Designing a minibinder against a Burkholderiales thioredoxin domain

A tryptophan in a loop is the most distinctive residue of this site on the target, a thioredoxin domain-containing protein from Burkholderiales. The binder is a helical miniprotein of 63 residues.

Target sequence: MTAAPSSSSHDPGWQAICLCAEWCGVCREWEGVFETLSRSFPQVRFDWVDVEDEADALGELDIETFPTLLVAHGDRACFFGAVEPSSTQVSRLLDRLLADPHARRSESTEGHLLLHRLRASVLPKR

Starting binder: RYYYIMRRFLEELARRVSGREYRKFRLMFKFFKRYRREGDYRYARDIFDAFRDRARRYLRRLQ

Structure prediction before any mutation:
């Protein structure tokens, strides 16, 4: 009776990728908060990407501020944009996306392309 | 002052480093300008220090 028979692999996975840079003070202050936040969302894989390490994946994409968040459900980029470095504000965003995974309102072509490039280079494929 | 110093480094770096590396320096400069404009001078200074140290390392390789 040590084996658990119940497991599900049918649901697309959720991933939240934070884009930041080590030389940015906002990012250094946010990193610990982002890591702590991940514990409130165990159904979401949280990843931290330094934009200098992944400059090729970013290509000509213009990141206007830090932190910038890319949220994916399966292969679909559900959100790509700047966020306040606030646990409350990011929690509200994630709650909204998780509640309506098929909404098209926040979908981003740029986010979709970035997601695939990051998964091809440094992040686990899902 | 820091602004002018960074612009001088960028002009020299444009001739000496790959386009990929040059874009990294340009990104640092963009955020330096943003923080300075917003009055966040400590953040701007931190970026300047990182930029300068990295630029010096790159340019030191070329005598």
């Amino acid at each position: 009776m040590t084996a658990a028979p119940s497991s599900s692999s049918h649901d697309p996975g959720w991933q939240a990728i934070c884009l930041c840079a080590e030389w940015c003070g906002v990012c250094r202050e946010w990193e610990g908060v982002f890591e702590t936040l991940s514990r409130s969302f165990p159904q979401v894989r949280f990843d931290w990407v330094d934009v200098e390490d992944e400059a090729d994946a970013l290509g000509e994409l213009d990141i206007e501020t830090f932190p910038t968040l890319l949220v994916a459900h399966g292969d679909r980029a559900c959100f790509f944009g700047a966020v306040e470095p606030s646990s409350t504000q990011v929690s509200r965003l994630l709650d909204r996306l998780l509640a309506d995974p098929h909404a098209r309102r926040s979908e981003s072509t740029e986010g979709h392309l970035l997601l695939h490039r990051l998964r091809a280079s440094v992040l686990p494929k899902r | 002052r820091y602004y002018y110093i960074m612009r001088r480094f960028l002009e020299e770096l444009a001739r000496r480093v790959s386009g990929r590396e040059y874009r990294k320096f340009r990104l640092m400069f963009k955020f330096f300008k943003r923080y300075r404009r917003e009055g966040d001078y400590r953040y701007a200074r931190d970026i300047f220090d990182a930029f300068r140290d990295r630029a010096r390392r790159y340019l030191r390789r070329l005598q």

Every structure and every effect on binding described here is computed, not measured. Each variant is made from the best design so far, the incumbent, and compared with it. Edited positions always belong to the binder.

1. In the starting binder, Y43 lies against target G25, V26 and E29, hydrogen bonding to the last, while D46 pairs with target R28. Consider Y to Q at position 43 with D to Q at position 46, which leaves predicted binding about the same. Both glutamines hydrogen bond to the backbone of target G25, and Q43 touches target C24, perhaps offsetting the lost contacts. The starting design remains the incumbent.

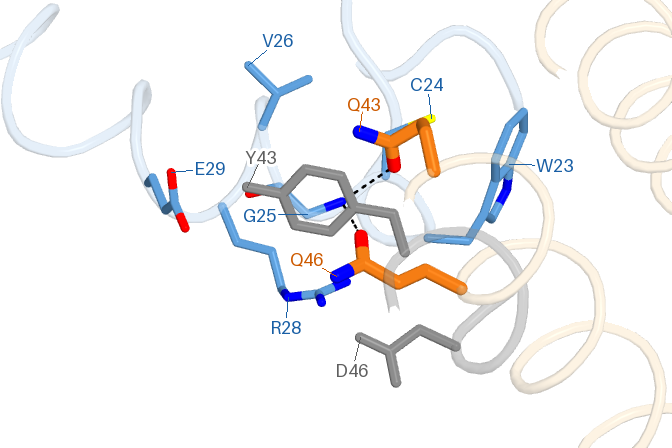
Y to Q at position 43 and D to Q at position 46, with old side chains gray, new ones orange, and target residues including C24, G25, R28 and E29 blue. Only one of the repeated predictions is pictured each time, with dashes for its possible hydrogen bonds; a bond that most other predictions lack is treated as absent in the text.

2. Binder M28 rests on target W23, and binder Y35 on target C24 and V26. If M to L at position 28 and Y to I at position 35 are applied, predicted binding goes down. The variant cannot be placed reliably on the target, so there are no contacts to explain the loss. Neither edit is kept.

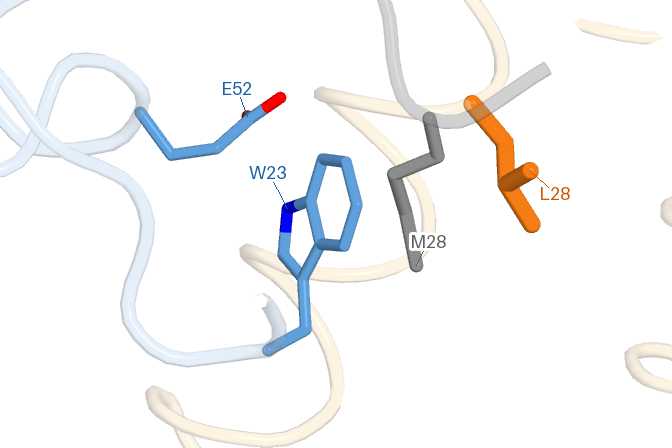
M to L at position 28, with target W23 and E52.

3. Binder F31 contacts target W23, T65 and F66, while binder E38 has no lasting partner. Note on F to T at position 31 with E to R at position 38: predicted binding goes up. The threonine hydrogen bonds to target T65, and the arginine forms a salt bridge with target E84. The charge reversal may suit this acidic surface, though neither edit can be credited alone. Both carry forward.

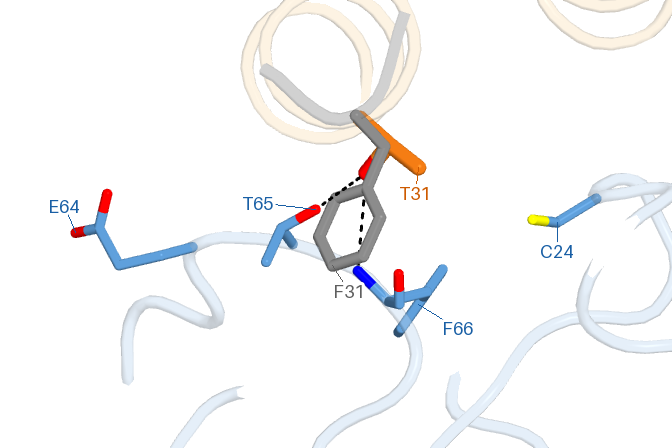
F to T at position 31, with the old binder overlaid on the new pose near target T65 and F66.

4. Binder T31 now offers a hydrogen bond to target T65. Consider T to Y at position 31, which improves modelled binding. The binder shifts, its tyrosine settling against target W23, I63 and F66 and hydrogen bonding to the I63 backbone, while binder K30 regains a salt bridge with target D62. Tyrosine probably works by combining aromatic packing with a polar anchor. This variant becomes the incumbent.

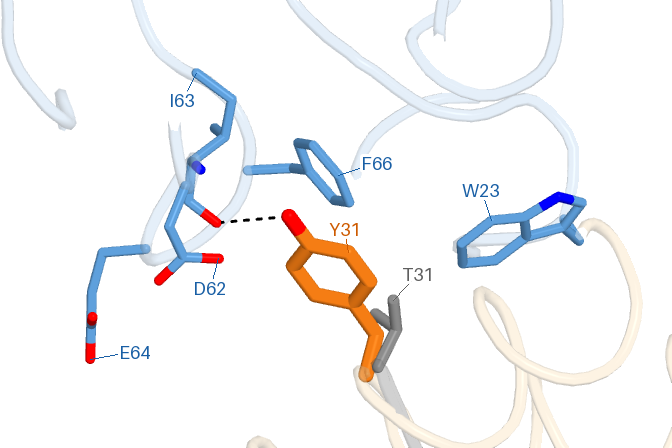
T to Y at position 31, with the old binder overlaid on the new pose near target W23, I63 and F66.

5. Binder R20 only grazes target D56, and binder M28 still lies on target W23. If R to K at position 20 and M to R at position 28 are applied, binding is expected to fall. The lysine remains marginal. The new arginine keeps the W23 contact and pairs with target E52, but binder R54 loses its own bridge to E52, suggesting competition for that carboxylate. The incumbent stays.

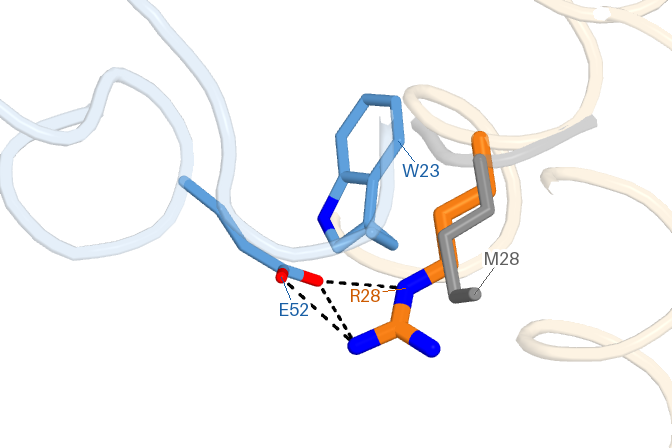
M to R at position 28, with target W23 and E52.

6. Binder Y35 touches target T65 and hydrogen bonds to the F66 backbone, while binder A50 touches target W23. Note on Y to F at position 35 with A to F at position 50: computed binding rises. F35 nestles against target T65 and F66, and F50 covers target E22 and W23. Binder Y43 takes over the F66 backbone bond, and binder R38 pairs with target E64. Fuller packing and rearranged polar contacts may both contribute, and both edits are kept.

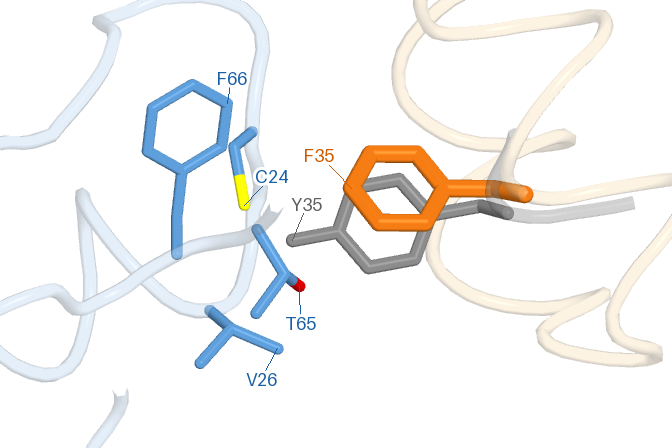
Y to F at position 35, with target C24, V26, T65 and F66.

7. Binder R36 has no regular target contact, whereas Y43 meets target C24, V26 and the F66 backbone. Consider R to A at position 36 with Y to R at position 43, which greatly weakens predicted binding. The alanine also lacks a partner. The arginine hydrogen bonds to target T65 and the F66 backbone but gives up the packing on C24 and V26. That loss is a plausible cause, although the alanine could share the blame. Both edits are dropped.

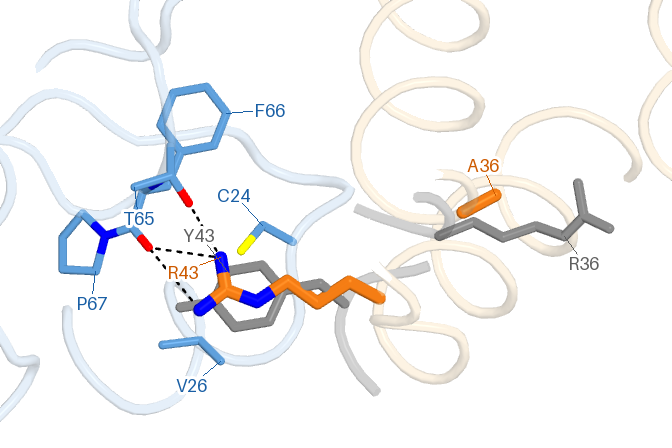
Y to R at position 43 and R to A at position 36, with target C24, V26, T65 and F66.

8. Binder F35 sits on target T65 and F66. If F to Y at position 35 is applied, modelled binding declines. The restored hydroxyl bonds to the target F66 backbone, binder Y43 loses that bond, and binder R38 loses its bridge to target E64. This reversal isolates a benefit of phenylalanine, probably that it leaves the backbone site to Y43. F35 stays.

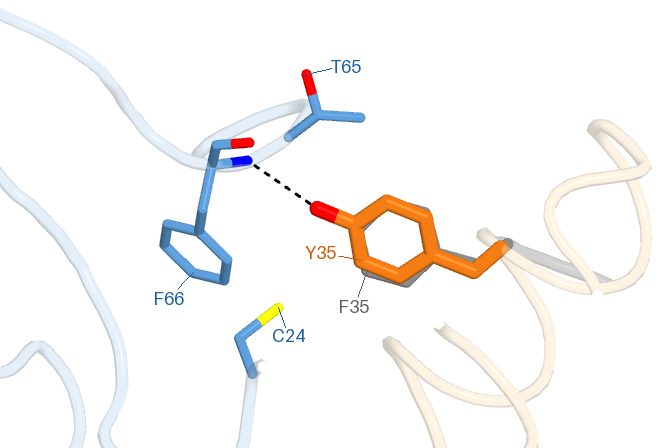
F to Y at position 35, with target C24, T65 and F66.

9. Binder R34 forms a salt bridge with target D62, hydrogen bonds to the backbone of target I63 and E64, and leans on E64. Note on R to V at position 34: predicted binding drops sharply. Valine makes no lasting contact, the binder shifts, and its Y31 loses hold of target I63. The long arginine appears to fasten this loop in a way a short, nonpolar side chain cannot. R34 is retained.

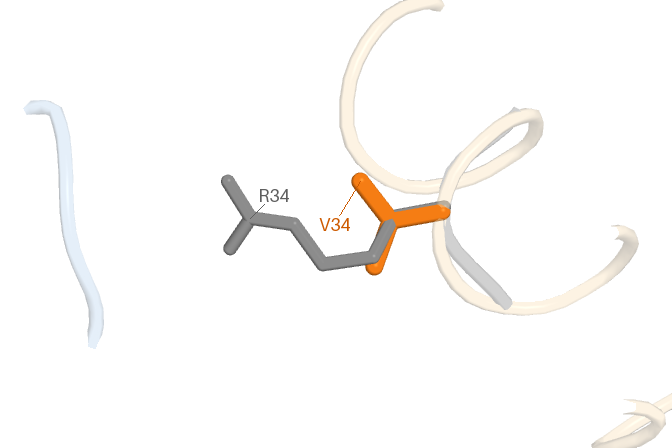
R to V at position 34, with the old binder overlaid on the new pose and no target residue near enough to draw.

10. Binder M28 presents a flexible, uncharged side chain to target W23. Consider M to E at position 28, which makes computed binding far worse. The glutamate leaves W23 and lies against target E52, and binder L27 also loses contact with W23. Repulsion between like charges probably compounds the lost packing. The incumbent stands.

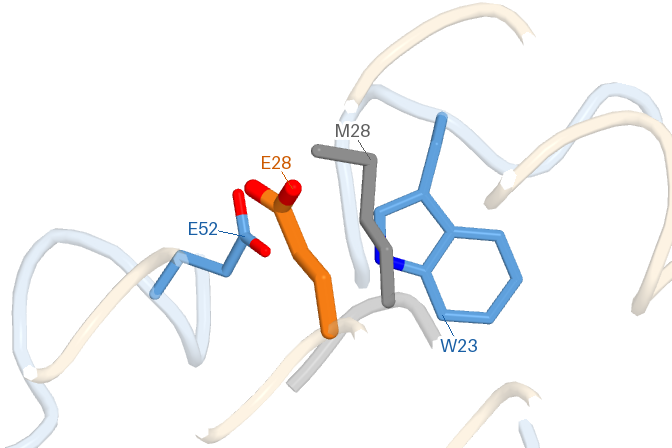
M to E at position 28, with target W23 and E52.

11. Binder R54 forms a salt bridge with target E52. If R to Y at position 54 is applied, binding is predicted to fall steeply. The tyrosine finds no steady partner, binder L27 comes off target W23, and binder F35 comes off target F66. The charge pair may help seat the wider interface. The edit is discarded.

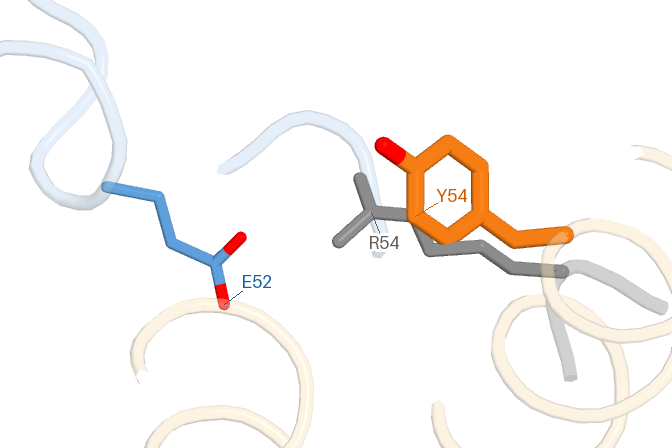
R to Y at position 54, with target E52.

12. Neither binder R1, at the chain's start, nor binder R26, in the second helix, consistently touches the target. Note on R to S at position 1 with R to L at position 26: predicted binding goes up. The new residues make no steady contact either, so the interface does not explain the gain. Both edits join the incumbent.

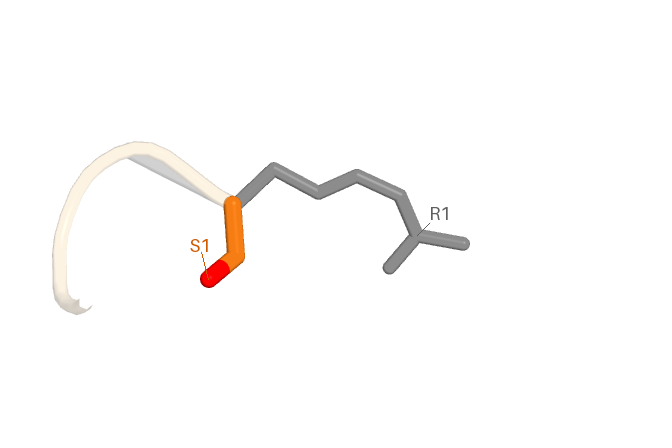
R to S at position 1, with no target residue near enough to draw.

13. Binder Y31 fits against target W23, I63 and F66 and bonds to the I63 backbone. Consider Y to W at position 31, which is expected to weaken binding greatly. Tryptophan keeps the backbone bond and the aromatic neighbours but trades packing on target I63 for V51. Binder L27 loses target W23, and binder R34 loses its bond to the target E64 backbone, suggesting that the larger ring unsettles its surroundings. Y31 stays.

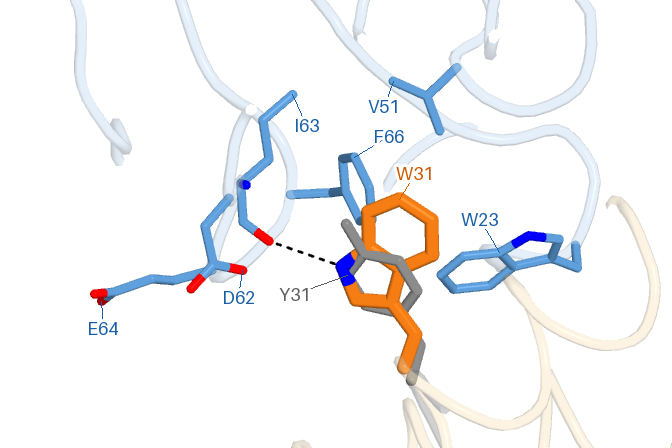
Y to W at position 31, with target W23, V51, I63 and F66.

14. Binder K24 lies along target E52. If K to F at position 24 is applied, modelled binding becomes much weaker. The ring contacts target V51, E52 and A55, but the binder shifts, separating its L27 from target E52 and its F35 from target T65. The added local packing seems to cost a better fit elsewhere. K24 is kept.

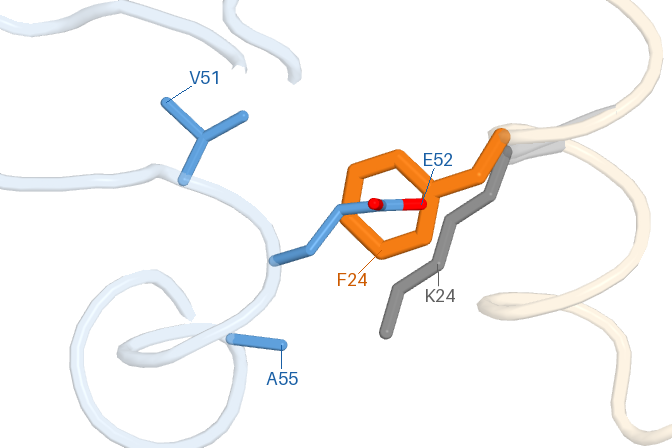
K to F at position 24, with the old binder overlaid on the new pose near target V51, E52 and A55.

15. The ring of binder F35 spans target T65 and F66. Note on F to T at position 35: computed binding goes down markedly. Threonine has no steady contact, and binder Y43 and D46 lose their bonds to the backbone of target F66 and G25, respectively. It is probably too short to fill the space. The incumbent is unchanged.

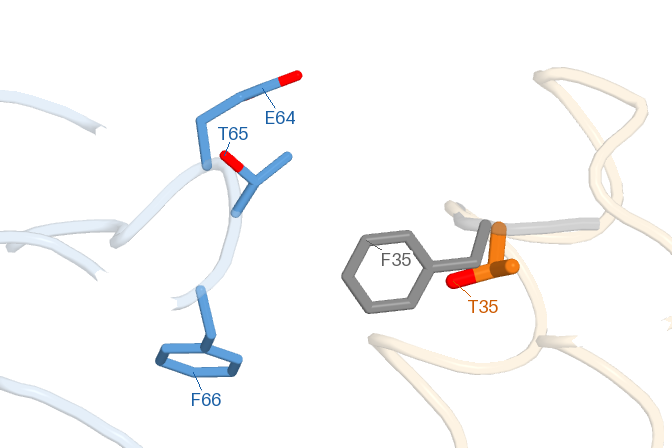
F to T at position 35, with target E64, T65 and F66.

16. Binder L27 touches target W23 and E52, while binder Y43 touches target V26 and bonds to the F66 backbone. Consider L to N at position 27 with Y to F at position 43, which worsens predicted binding severely. The asparagine leaves W23 and hydrogen bonds to E52, which loses its bridge to binder R54. The phenylalanine contacts target C24, V26 and F66 but has no hydroxyl for the backbone bond. Either edit could be responsible, and neither is kept.

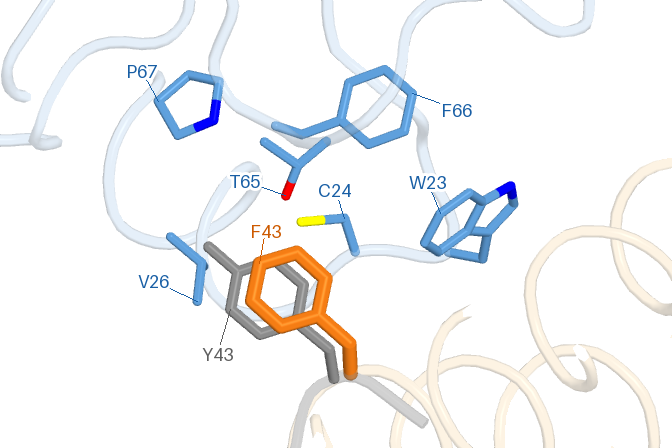
Y to F at position 43, with target residues including C24, V26 and F66.

The best design is variant 12, which has a confidently modelled interface and is predicted to bind far better than the start. It carries S1, L26, Y31, F35, R38 and F50.

Final binder: SYYYIMRRFLEELARRVSGREYRKFLLMFKYFKRFRRRGDYRYARDIFDFFRDRARRYLRRLQ

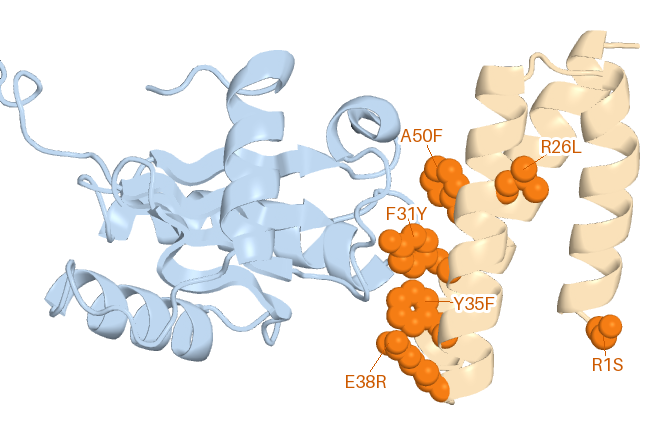
The whole final complex, with the target pale blue, the binder pale orange, and side chains that differ from the start as orange spheres.

The predictions favor a binder that surrounds target W23 with nonpolar and aromatic side chains, here L27, M28 and Y31 from the second helix and I47 and F50 from the third. Along the target loop from D62 to F66, they favor tyrosine at position 31 to bond to the backbone and phenylalanine at position 35 to pack beside it. Binder Y43 also bonds to that backbone, though it is only ever changed alongside another edit.

Around this core, the predictions favor positive side chains facing target acids: above all binder R34 at target D62 and binder R54 at target E52, accompanied by binder K24, K30 and R38. They argue against charge at position 28, especially negative charge, against a bulky ring at 24 or tryptophan at 31, and against either a short side chain or an added hydroxyl at 35.